The target is the flagellar protein FliJ from Motiliproteus, shown here as a sequence that may cover only one of its domains.

Target sequence: MKRSKRLRPVQHLAERRRKEAEQQLGAAQQQLLAEQQKLVQLEQYLADYQQSLLQTGRDGVAIDQLQRLQSFKHRLLDALAQQRRQIEFCRQLLDRAKQTWHQASGRERAMESLIDRAAQQEARDEEKLLQKQIDELAQSRRSRPRVDG

Starting binder, a small helical protein: MSALEQARSYARVVRQEVETQIRELRRRSSSSDDSSLVRRILRILRFFLRFLEEQVYSLARFAD

The two are predicted to dock like this:
Amino acid sequence: MKRSKRLRPVQHLAERRRKEAEQQLGAAQQQLLAEQQKLVQLEQYLADYQQSLLQTGRDGVAIDQLQRLQSFKHRLLDALAQQRRQIEFCRQLLDRAKQTWHQASGRERAMESLIDRAAQQEARDEEKLLQKQIDELAQSRRSRPRVDG
Amino acid sequence: MSALEQARSYARVVRQEVETQIRELRRRSSSSDDSSLVRRILRILRFFLRFLEEQVYSLARFAD
């Protein structure tokens, strides 16, 4: 079996791993976008809540109600901090997915180059053999031709 | 306690706090300004409950 054909299963494995890395990269990008959108919404709602607390203070609401509204502000701040940590985690996952994709793509390109070089050498070897057969046929036309496929 | 059970419990506690605040705001309110404030707070609280539900949903999918 020719070397270029023996390398075909390795090429298919490299292509599969690159495609898997692309899928993981795409998923990581979409997850980061979704988490960033949640952060924008949380920031907007925190700003709205702060404005509502200012209005409540001017309206003379009872001190115990104001304290409960201030306590809920802490829950929004905790959610904001947690969302920022989640975004950082998603960025780390995206960076790893990019590294995996680069490595898989590099291995795929290297395998394609290796197969191309093997096929070129095989074609050169086949052409040398054909030329030798043509030369033998031309010499044999003076005595007795031999036919090979 | 699993991360999913912790998130569900937290969302339940927050929901109870939200419902209590809404009842107390409505009980003390007698003006249109208080009604406007209640509507703004209700919108923010509904958003926060949806945010918590999304975290629970994400954790449930991860646990699969």

Every structure and every verdict on binding below comes from computation, not from an experiment.

Begin with F47K, on the binder's helix 2. In the starting design, which is our first template, F47 packs against the target's Q41, L42 and Y45. Grafting F47K onto the template is predicted to improve its grip on the target, so the swap is kept. K47 now rests on Y45 alone, while the neighbouring F48 picks up L42 and Q55 gains a hydrogen bond to the target's K38. A likely reading is that this spot, with polar groups around it, has little need of a large greasy ring.

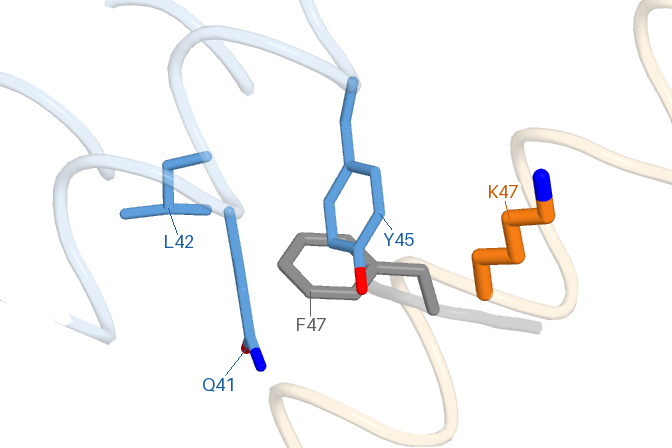
F47K in close-up, with the old side chain in gray, the new one in orange and the target's Q41, L42 and Y45 in blue. Only one of the repeated predictions is pictured each time, with dashes for its possible hydrogen bonds; the text goes by what most predictions agree on, which may be fewer bonds.

The next candidate is S36R, near the start of helix 2. S36 makes no steady contact with the target, so the swap puts a long, positively charged side chain where a small one was idle. Here S36R is predicted to lower binding, and the template stays as it was. The model doesn't settle on a trustworthy placement for this variant, so there are no contacts to read and the cause stays open.

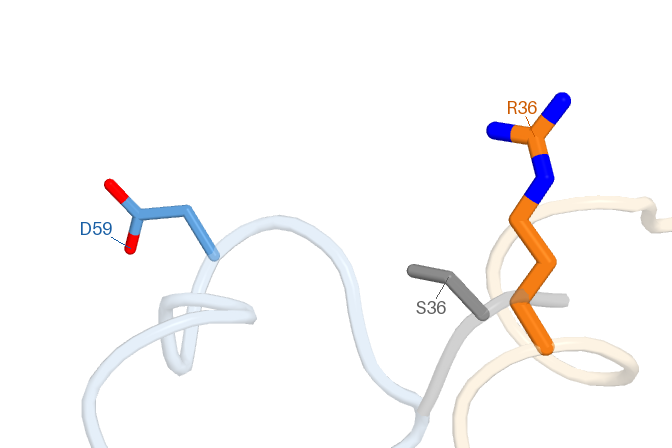
S36R in close-up, with the target's D59.

Now two swaps arrive together on helix 2: L37H and L45V. In the template, L37 packs on the target's S52, T56 and V61, and L45 packs on F72. With L37H + L45V in place, predicted binding rises, and both are carried forward. H37 now leans on Q55, while V45 keeps F72 and adds Y49. Elsewhere, the binder's Y10 gains packing on R75 and its R40 loses a hydrogen bond to Q55. Since the swaps came as a pair, the contacts can't say which one matters.

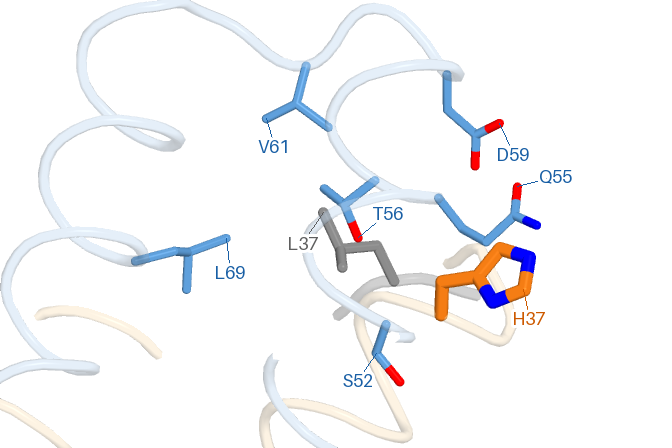
L37H in close-up, with the target's S52, Q55, T56, D59, V61 and L69.

Move across to helix 1 for Q21L. Q21 sits close to the target's Q65, R68, L69 and F72 but makes only glancing contact with them. Introduced into the binder, Q21L gives a predicted affinity that is improved, and it joins the template. L21 packs properly on R68 and F72, and nearby E17 and R28 gain packing on F72 and Q65 respectively. The probable reason is simple polarity: a greasy side chain suits the face of F72 better than an amide does.

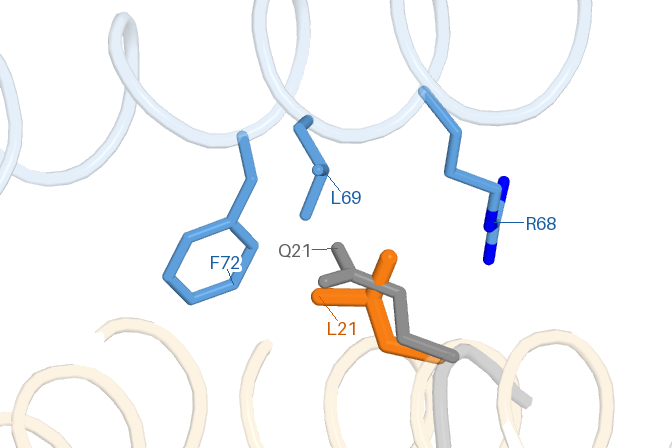
Q21L in close-up, with the target's R68, L69 and F72.

Q55E tests the far end of helix 2, where Q55 both packs on the target's K38 and hydrogen-bonds to it. The Q55E variant's engagement with the target likely remains steady by the model's estimate, and the template keeps Q55. E55 still packs on K38 and now forms a salt bridge with it. The opposite charges look like a good match, but they may simply replace a hydrogen bond that was already doing the job.

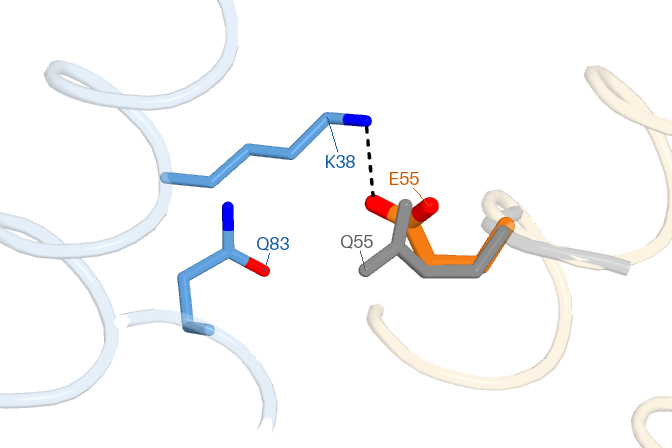
Q55E in close-up, with the target's K38 and Q83.

Back in the middle of helix 2, the candidate is I44T. I44 packs on the target's Y45, D48 and Y49. Following I44T, this binder is predicted to bind the target as strongly as before, so the template doesn't change. T44 keeps both tyrosines and lets go of D48, while the binder's F51 gains packing on Y45. Perhaps the smaller, more polar side chain is tolerated because the tyrosines offer polar groups as well as rings.

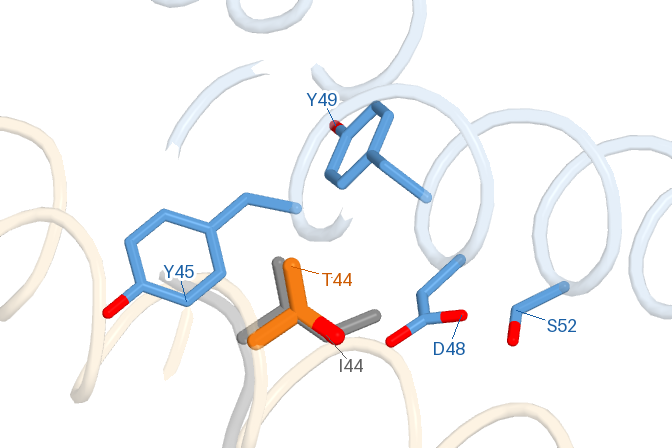
I44T in close-up, with the target's Y45, D48, Y49 and S52.

D34Q swaps an acidic residue at the start of helix 2 for a neutral one. D34 has no steady contact with the target in the template. Grafting D34Q onto the template is predicted to leave its grip on the target unchanged, and D34 stays. Q34 finds no steady partner either, though the binder's L21 loses its packing on F72 in this model. A side chain that touches nothing before or after would be expected to matter little.

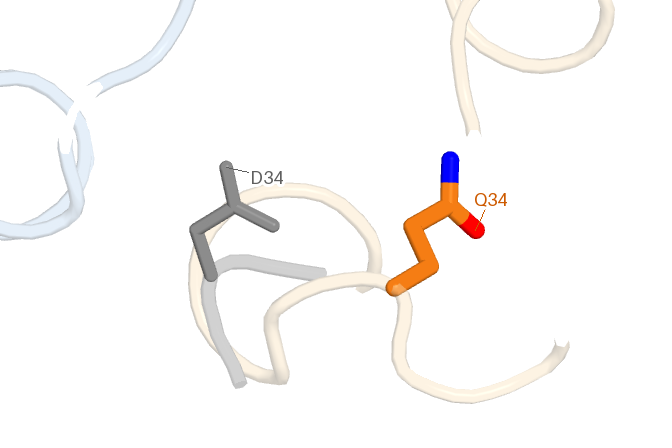
D34Q in close-up, with the old binder laid onto the new pose and no target residue near enough to be drawn.

Position 37 returns with H37Q. The template's H37 packs on the target's Q55. Here H37Q is predicted to keep binding steady, and the template holds on to H37. Q37 packs on the same Q55, so one polar side chain seems to stand in for the other.

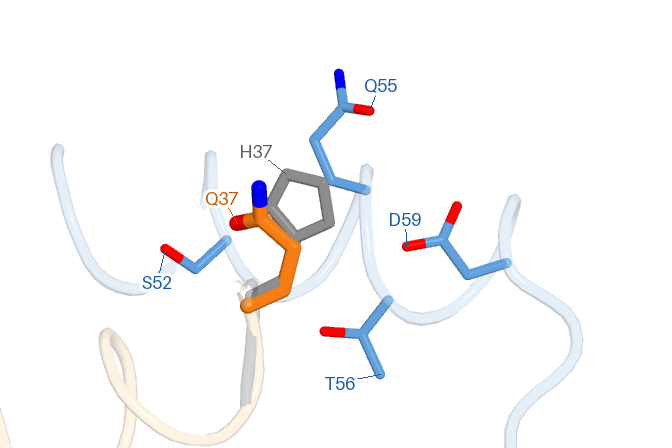
H37Q in close-up, with the target's S52, Q55, T56 and D59.

R28E reverses a charge at the end of helix 1. R28 forms a salt bridge with the target's D64 and packs on Q65. With R28E in place, predicted binding stays level, and R28 remains in the template. E28 now faces D64 with a like charge, which ought to hurt, yet it still packs on Q65 and adds a hydrogen bond to it. That new bond may offset the lost attraction.

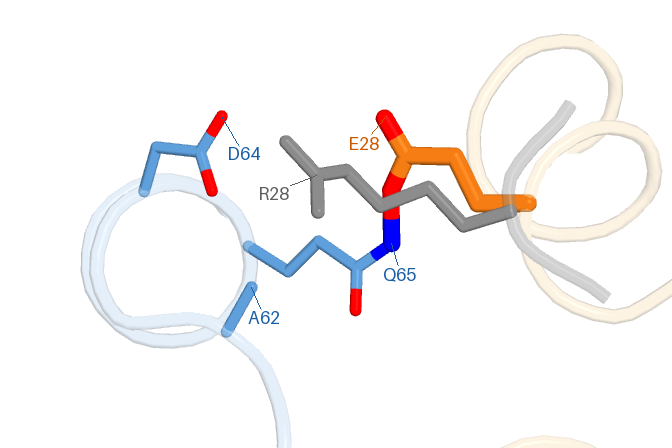
R28E in close-up, with the target's A62, D64 and Q65.

The next candidate combines Y10F + R28T on helix 1 with I44T on helix 2. In the template, Y10 packs on the target's R75, R28 has its salt bridge with D64 and its packing on Q65, and I44 packs on Y45, D48 and Y49. Introduced into the binder, the trio gives a predicted affinity that is improved, and all of it is carried forward. F10 reaches D78 and A79 as well as R75; T28 packs on Q65 and hydrogen-bonds to it; T44 keeps Y45 and Y49. The binder's F48 and F51 gain packing on Y45, and its Q55 trades K38 for a hydrogen bond to Q83. I44T alone made no clear difference on this same template, so the gain probably needs Y10F, R28T or the combination, but nothing here separates them.

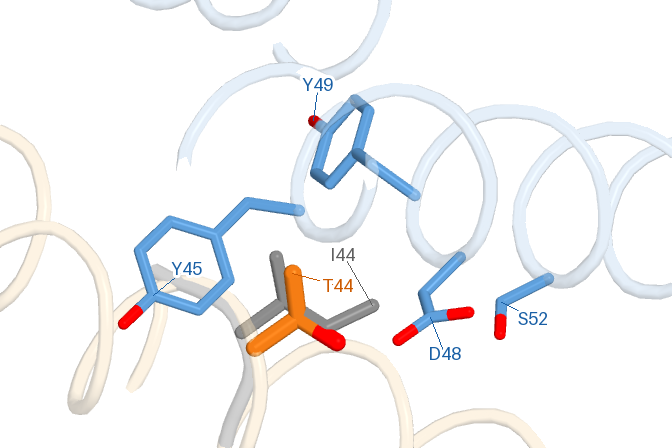
I44T, one of the three swaps, in close-up, with the target's Y45, D48, Y49 and S52.

F51V shrinks an aromatic residue on helix 2. F51 packs on the target's K38, L42 and Y45. The F51V variant's engagement with the target likely fades, and the predicted loss is large, so F51 stays. V51 still packs on K38 and L42 but no longer on Y45. Valine is greasy too, so size is the likely trouble: it's too small to fill the space the ring occupied.

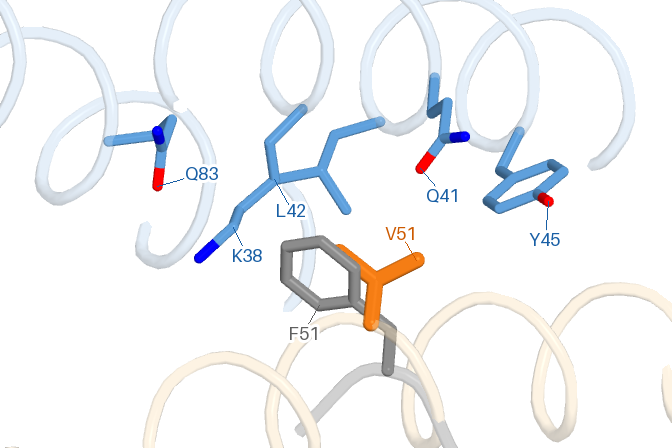
F51V in close-up, with the target's K38, Q41, L42, Y45 and Q83.

On helix 1, L21Y makes the opposite kind of change, from a compact greasy side chain to a bulky aromatic one. L21 packs on the target's R68, L69 and F72. Following L21Y, this binder is predicted to bind the target more weakly, and the template keeps L21. Y21 holds R68 and L69 but loses F72, and the binder's T28 loses its contacts with Q65. The larger ring probably fits less well in this spot.

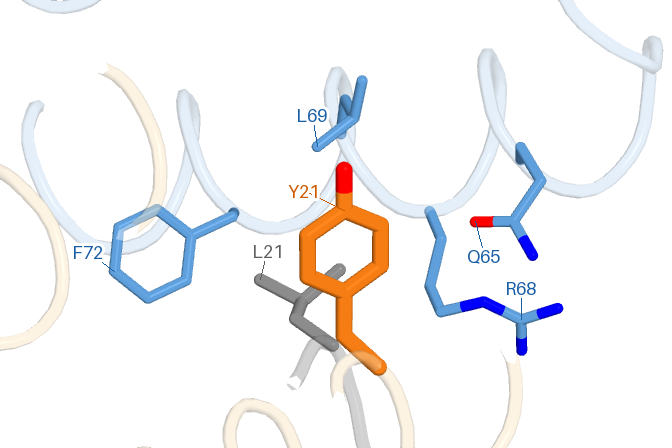
L21Y in close-up, with the target's Q65, R68, L69 and F72.

D34Q + H37V changes two positions near the start of helix 2. In the current template, D34 lies near the target's D59, like charge beside like charge, and H37 packs on Q55 and hydrogen-bonds to it. Grafting D34Q + H37V onto the template is predicted to leave its grip on the target unchanged, so neither is adopted. Q34 hydrogen-bonds to the backbone of D59, and V37 packs on S52, Q55 and T56. Relieving the charge clash looks helpful on paper, but this edge of the interface may contribute little either way.

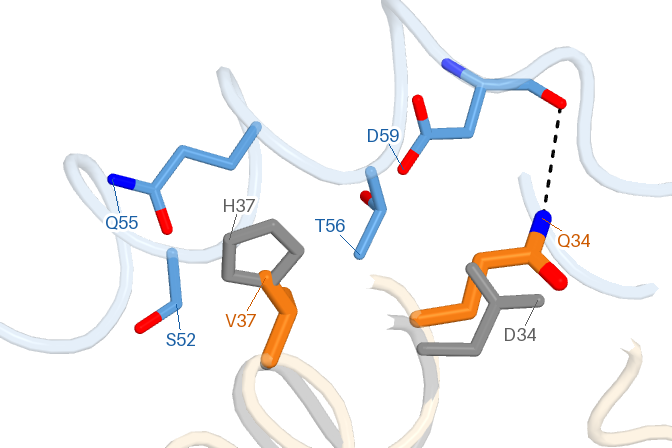
D34Q + H37V in close-up, with the target's S52, Q55, T56 and D59.

Next comes T20S + F48M + F51V. T20, on helix 1, only grazes the target's R68. F48, on helix 2, packs on L42, Y45, F72, R75, L76 and A79, and F51 packs on K38, L42 and Y45. Here the trio is predicted to lower binding sharply, and the template stands. S20 still only grazes R68, M48 keeps L42, Y45 and L76 but loses the rest, and V51 again misses Y45. F51V alone already brought a large predicted loss, so this candidate can't tell us what T20S or F48M does.

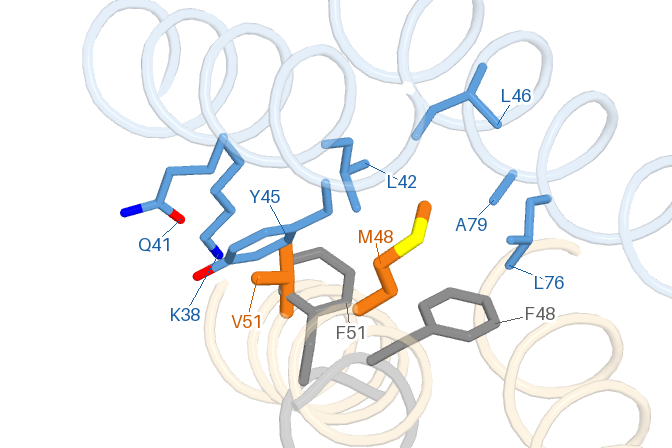
F48M + F51V in close-up, with the target's K38, Q41, L42, Y45, L46, L76 and A79.

V14E puts a charge in the middle of helix 1, where V14 packs on the target's F72 and R75. With V14E in place, predicted binding falls a long way, and V14 stays. E14 does form a salt bridge with R75, but it gives up F72, and the binder's F10, E17 and L21 each lose some packing too. A charged group is probably a poor neighbour for F72, and the salt bridge doesn't appear to make up for it.

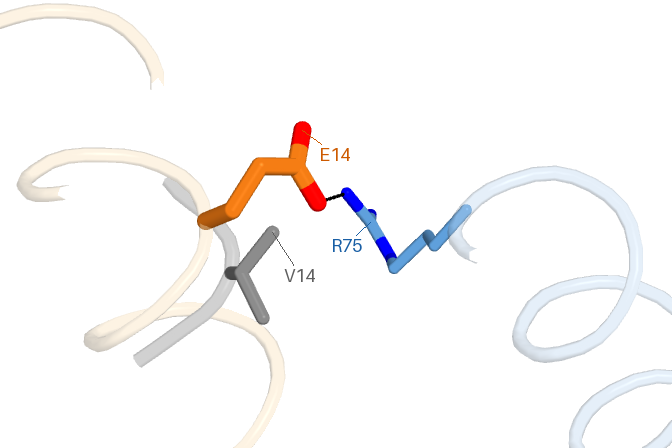
V14E in close-up, with the old binder laid onto the new pose and the target's R75.

H37V + R40K + S58E spreads three swaps along helix 2. H37 packs on and hydrogen-bonds to the target's Q55, R40 only brushes S52, and S58 has no steady contact. Introduced into the binder, the trio gives a predicted affinity that is conserved, and the template is unchanged. V37 packs on Q55, K40 brushes S52 and Q55, and E58 gains a salt bridge with K38. An added salt bridge at the rim may be worth little, though with three swaps at once, small effects could also cancel.

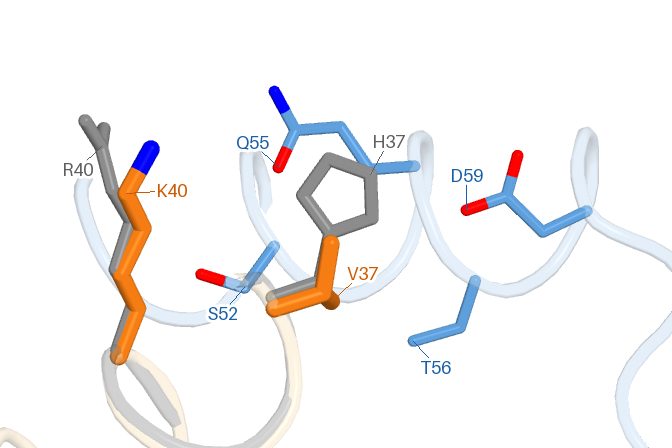
H37V + R40K in close-up, with the target's S52, Q55, T56 and D59.

F51Q returns to the aromatic position, this time keeping some length but adding polarity. F51 packs on the target's K38, L42 and Y45. The F51Q variant's engagement with the target likely fades, again with a large predicted loss, and F51 stays. Q51 packs on Q41, L42 and Y45, so it still touches much of the same surface. Its polar amide is probably a poor substitute for a greasy ring there.

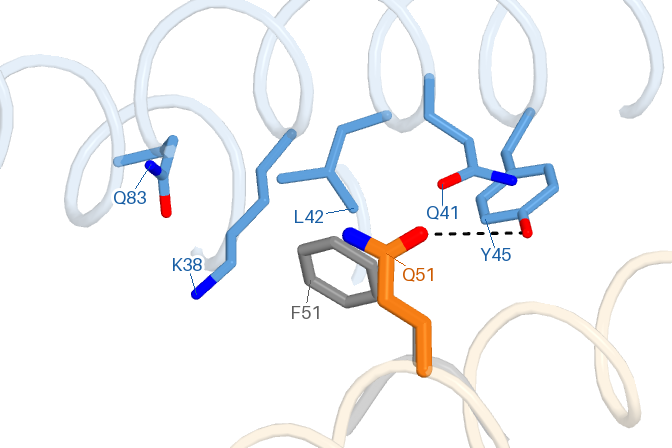
F51Q in close-up, with the target's K38, Q41, L42, Y45 and Q83.

F51N is shorter and polar at once, replacing the same F51 and its packing on the target's K38, L42 and Y45. Following F51N, this binder is predicted to bind the target much more weakly, and the template keeps F51. The model gives no reliable placement for the variant, so its contacts can't be read. Losing both size and greasiness is the likely problem.

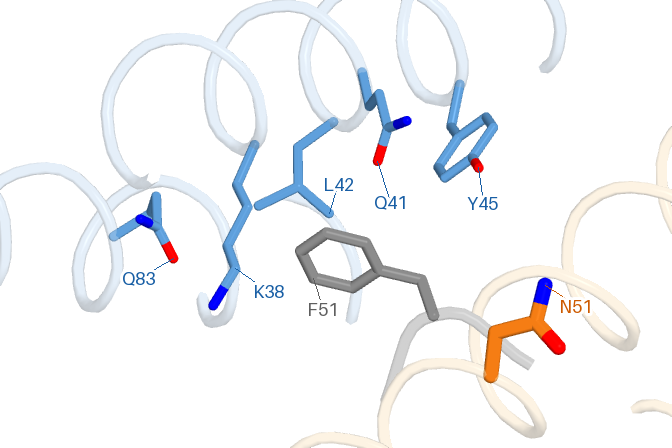
F51N in close-up, laid onto the earlier design's pose, with the target's K38, Q41, L42, Y45 and Q83.

The best design overall is therefore the template formed by Y10F + R28T + I44T on top of F47K, L37H + L45V and Q21L. It is predicted to bind far better than the starting design.

Final binder: MSALEQARSFARVVRQEVETLIRELRRTSSSSDDSSHVRRILRTVRKFLRFLEEQVYSLARFAD

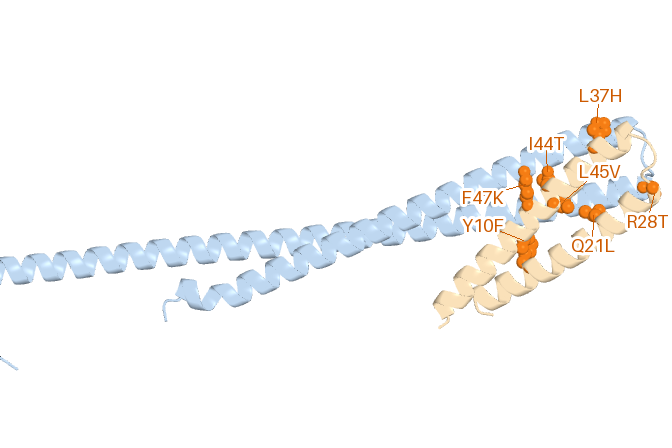
The whole final complex, with the target in pale blue, the binder in pale orange and the side chains that differ from the start as orange spheres.

What does this target want from a binder? The predictions favor a greasy core shared by both helices and built around the target's L42, Y45 and F72. The clearest demand is at position 51, where phenylalanine outperforms valine, glutamine and asparagine by a wide margin: keep it large and greasy. Position 14 wants a small greasy side chain and not an acid, even one that can pair with R75. Position 21 favors leucine over both glutamine and the bulkier tyrosine. F48 has the broadest packing in the final model and looks worth protecting, though its one replacement was tested only alongside F51V.

Some preferences are less certain. F10 and T28 arrived together with T44, and V45 arrived with H37, so their individual value is unproven. Position 44 accepts isoleucine or threonine about equally, and position 47 does better with lysine than with phenylalanine.

Around the rim, the predictions are forgiving. Histidine, glutamine and valine look interchangeable at 37, as do glutamine and glutamate at 55, and D34Q makes no visible difference. Adding or reversing a charge at the edge brings no clear gain, and arginine at 36 is best avoided. The predictions favor securing the greasy contacts first and spending little effort on salt bridges at the rim.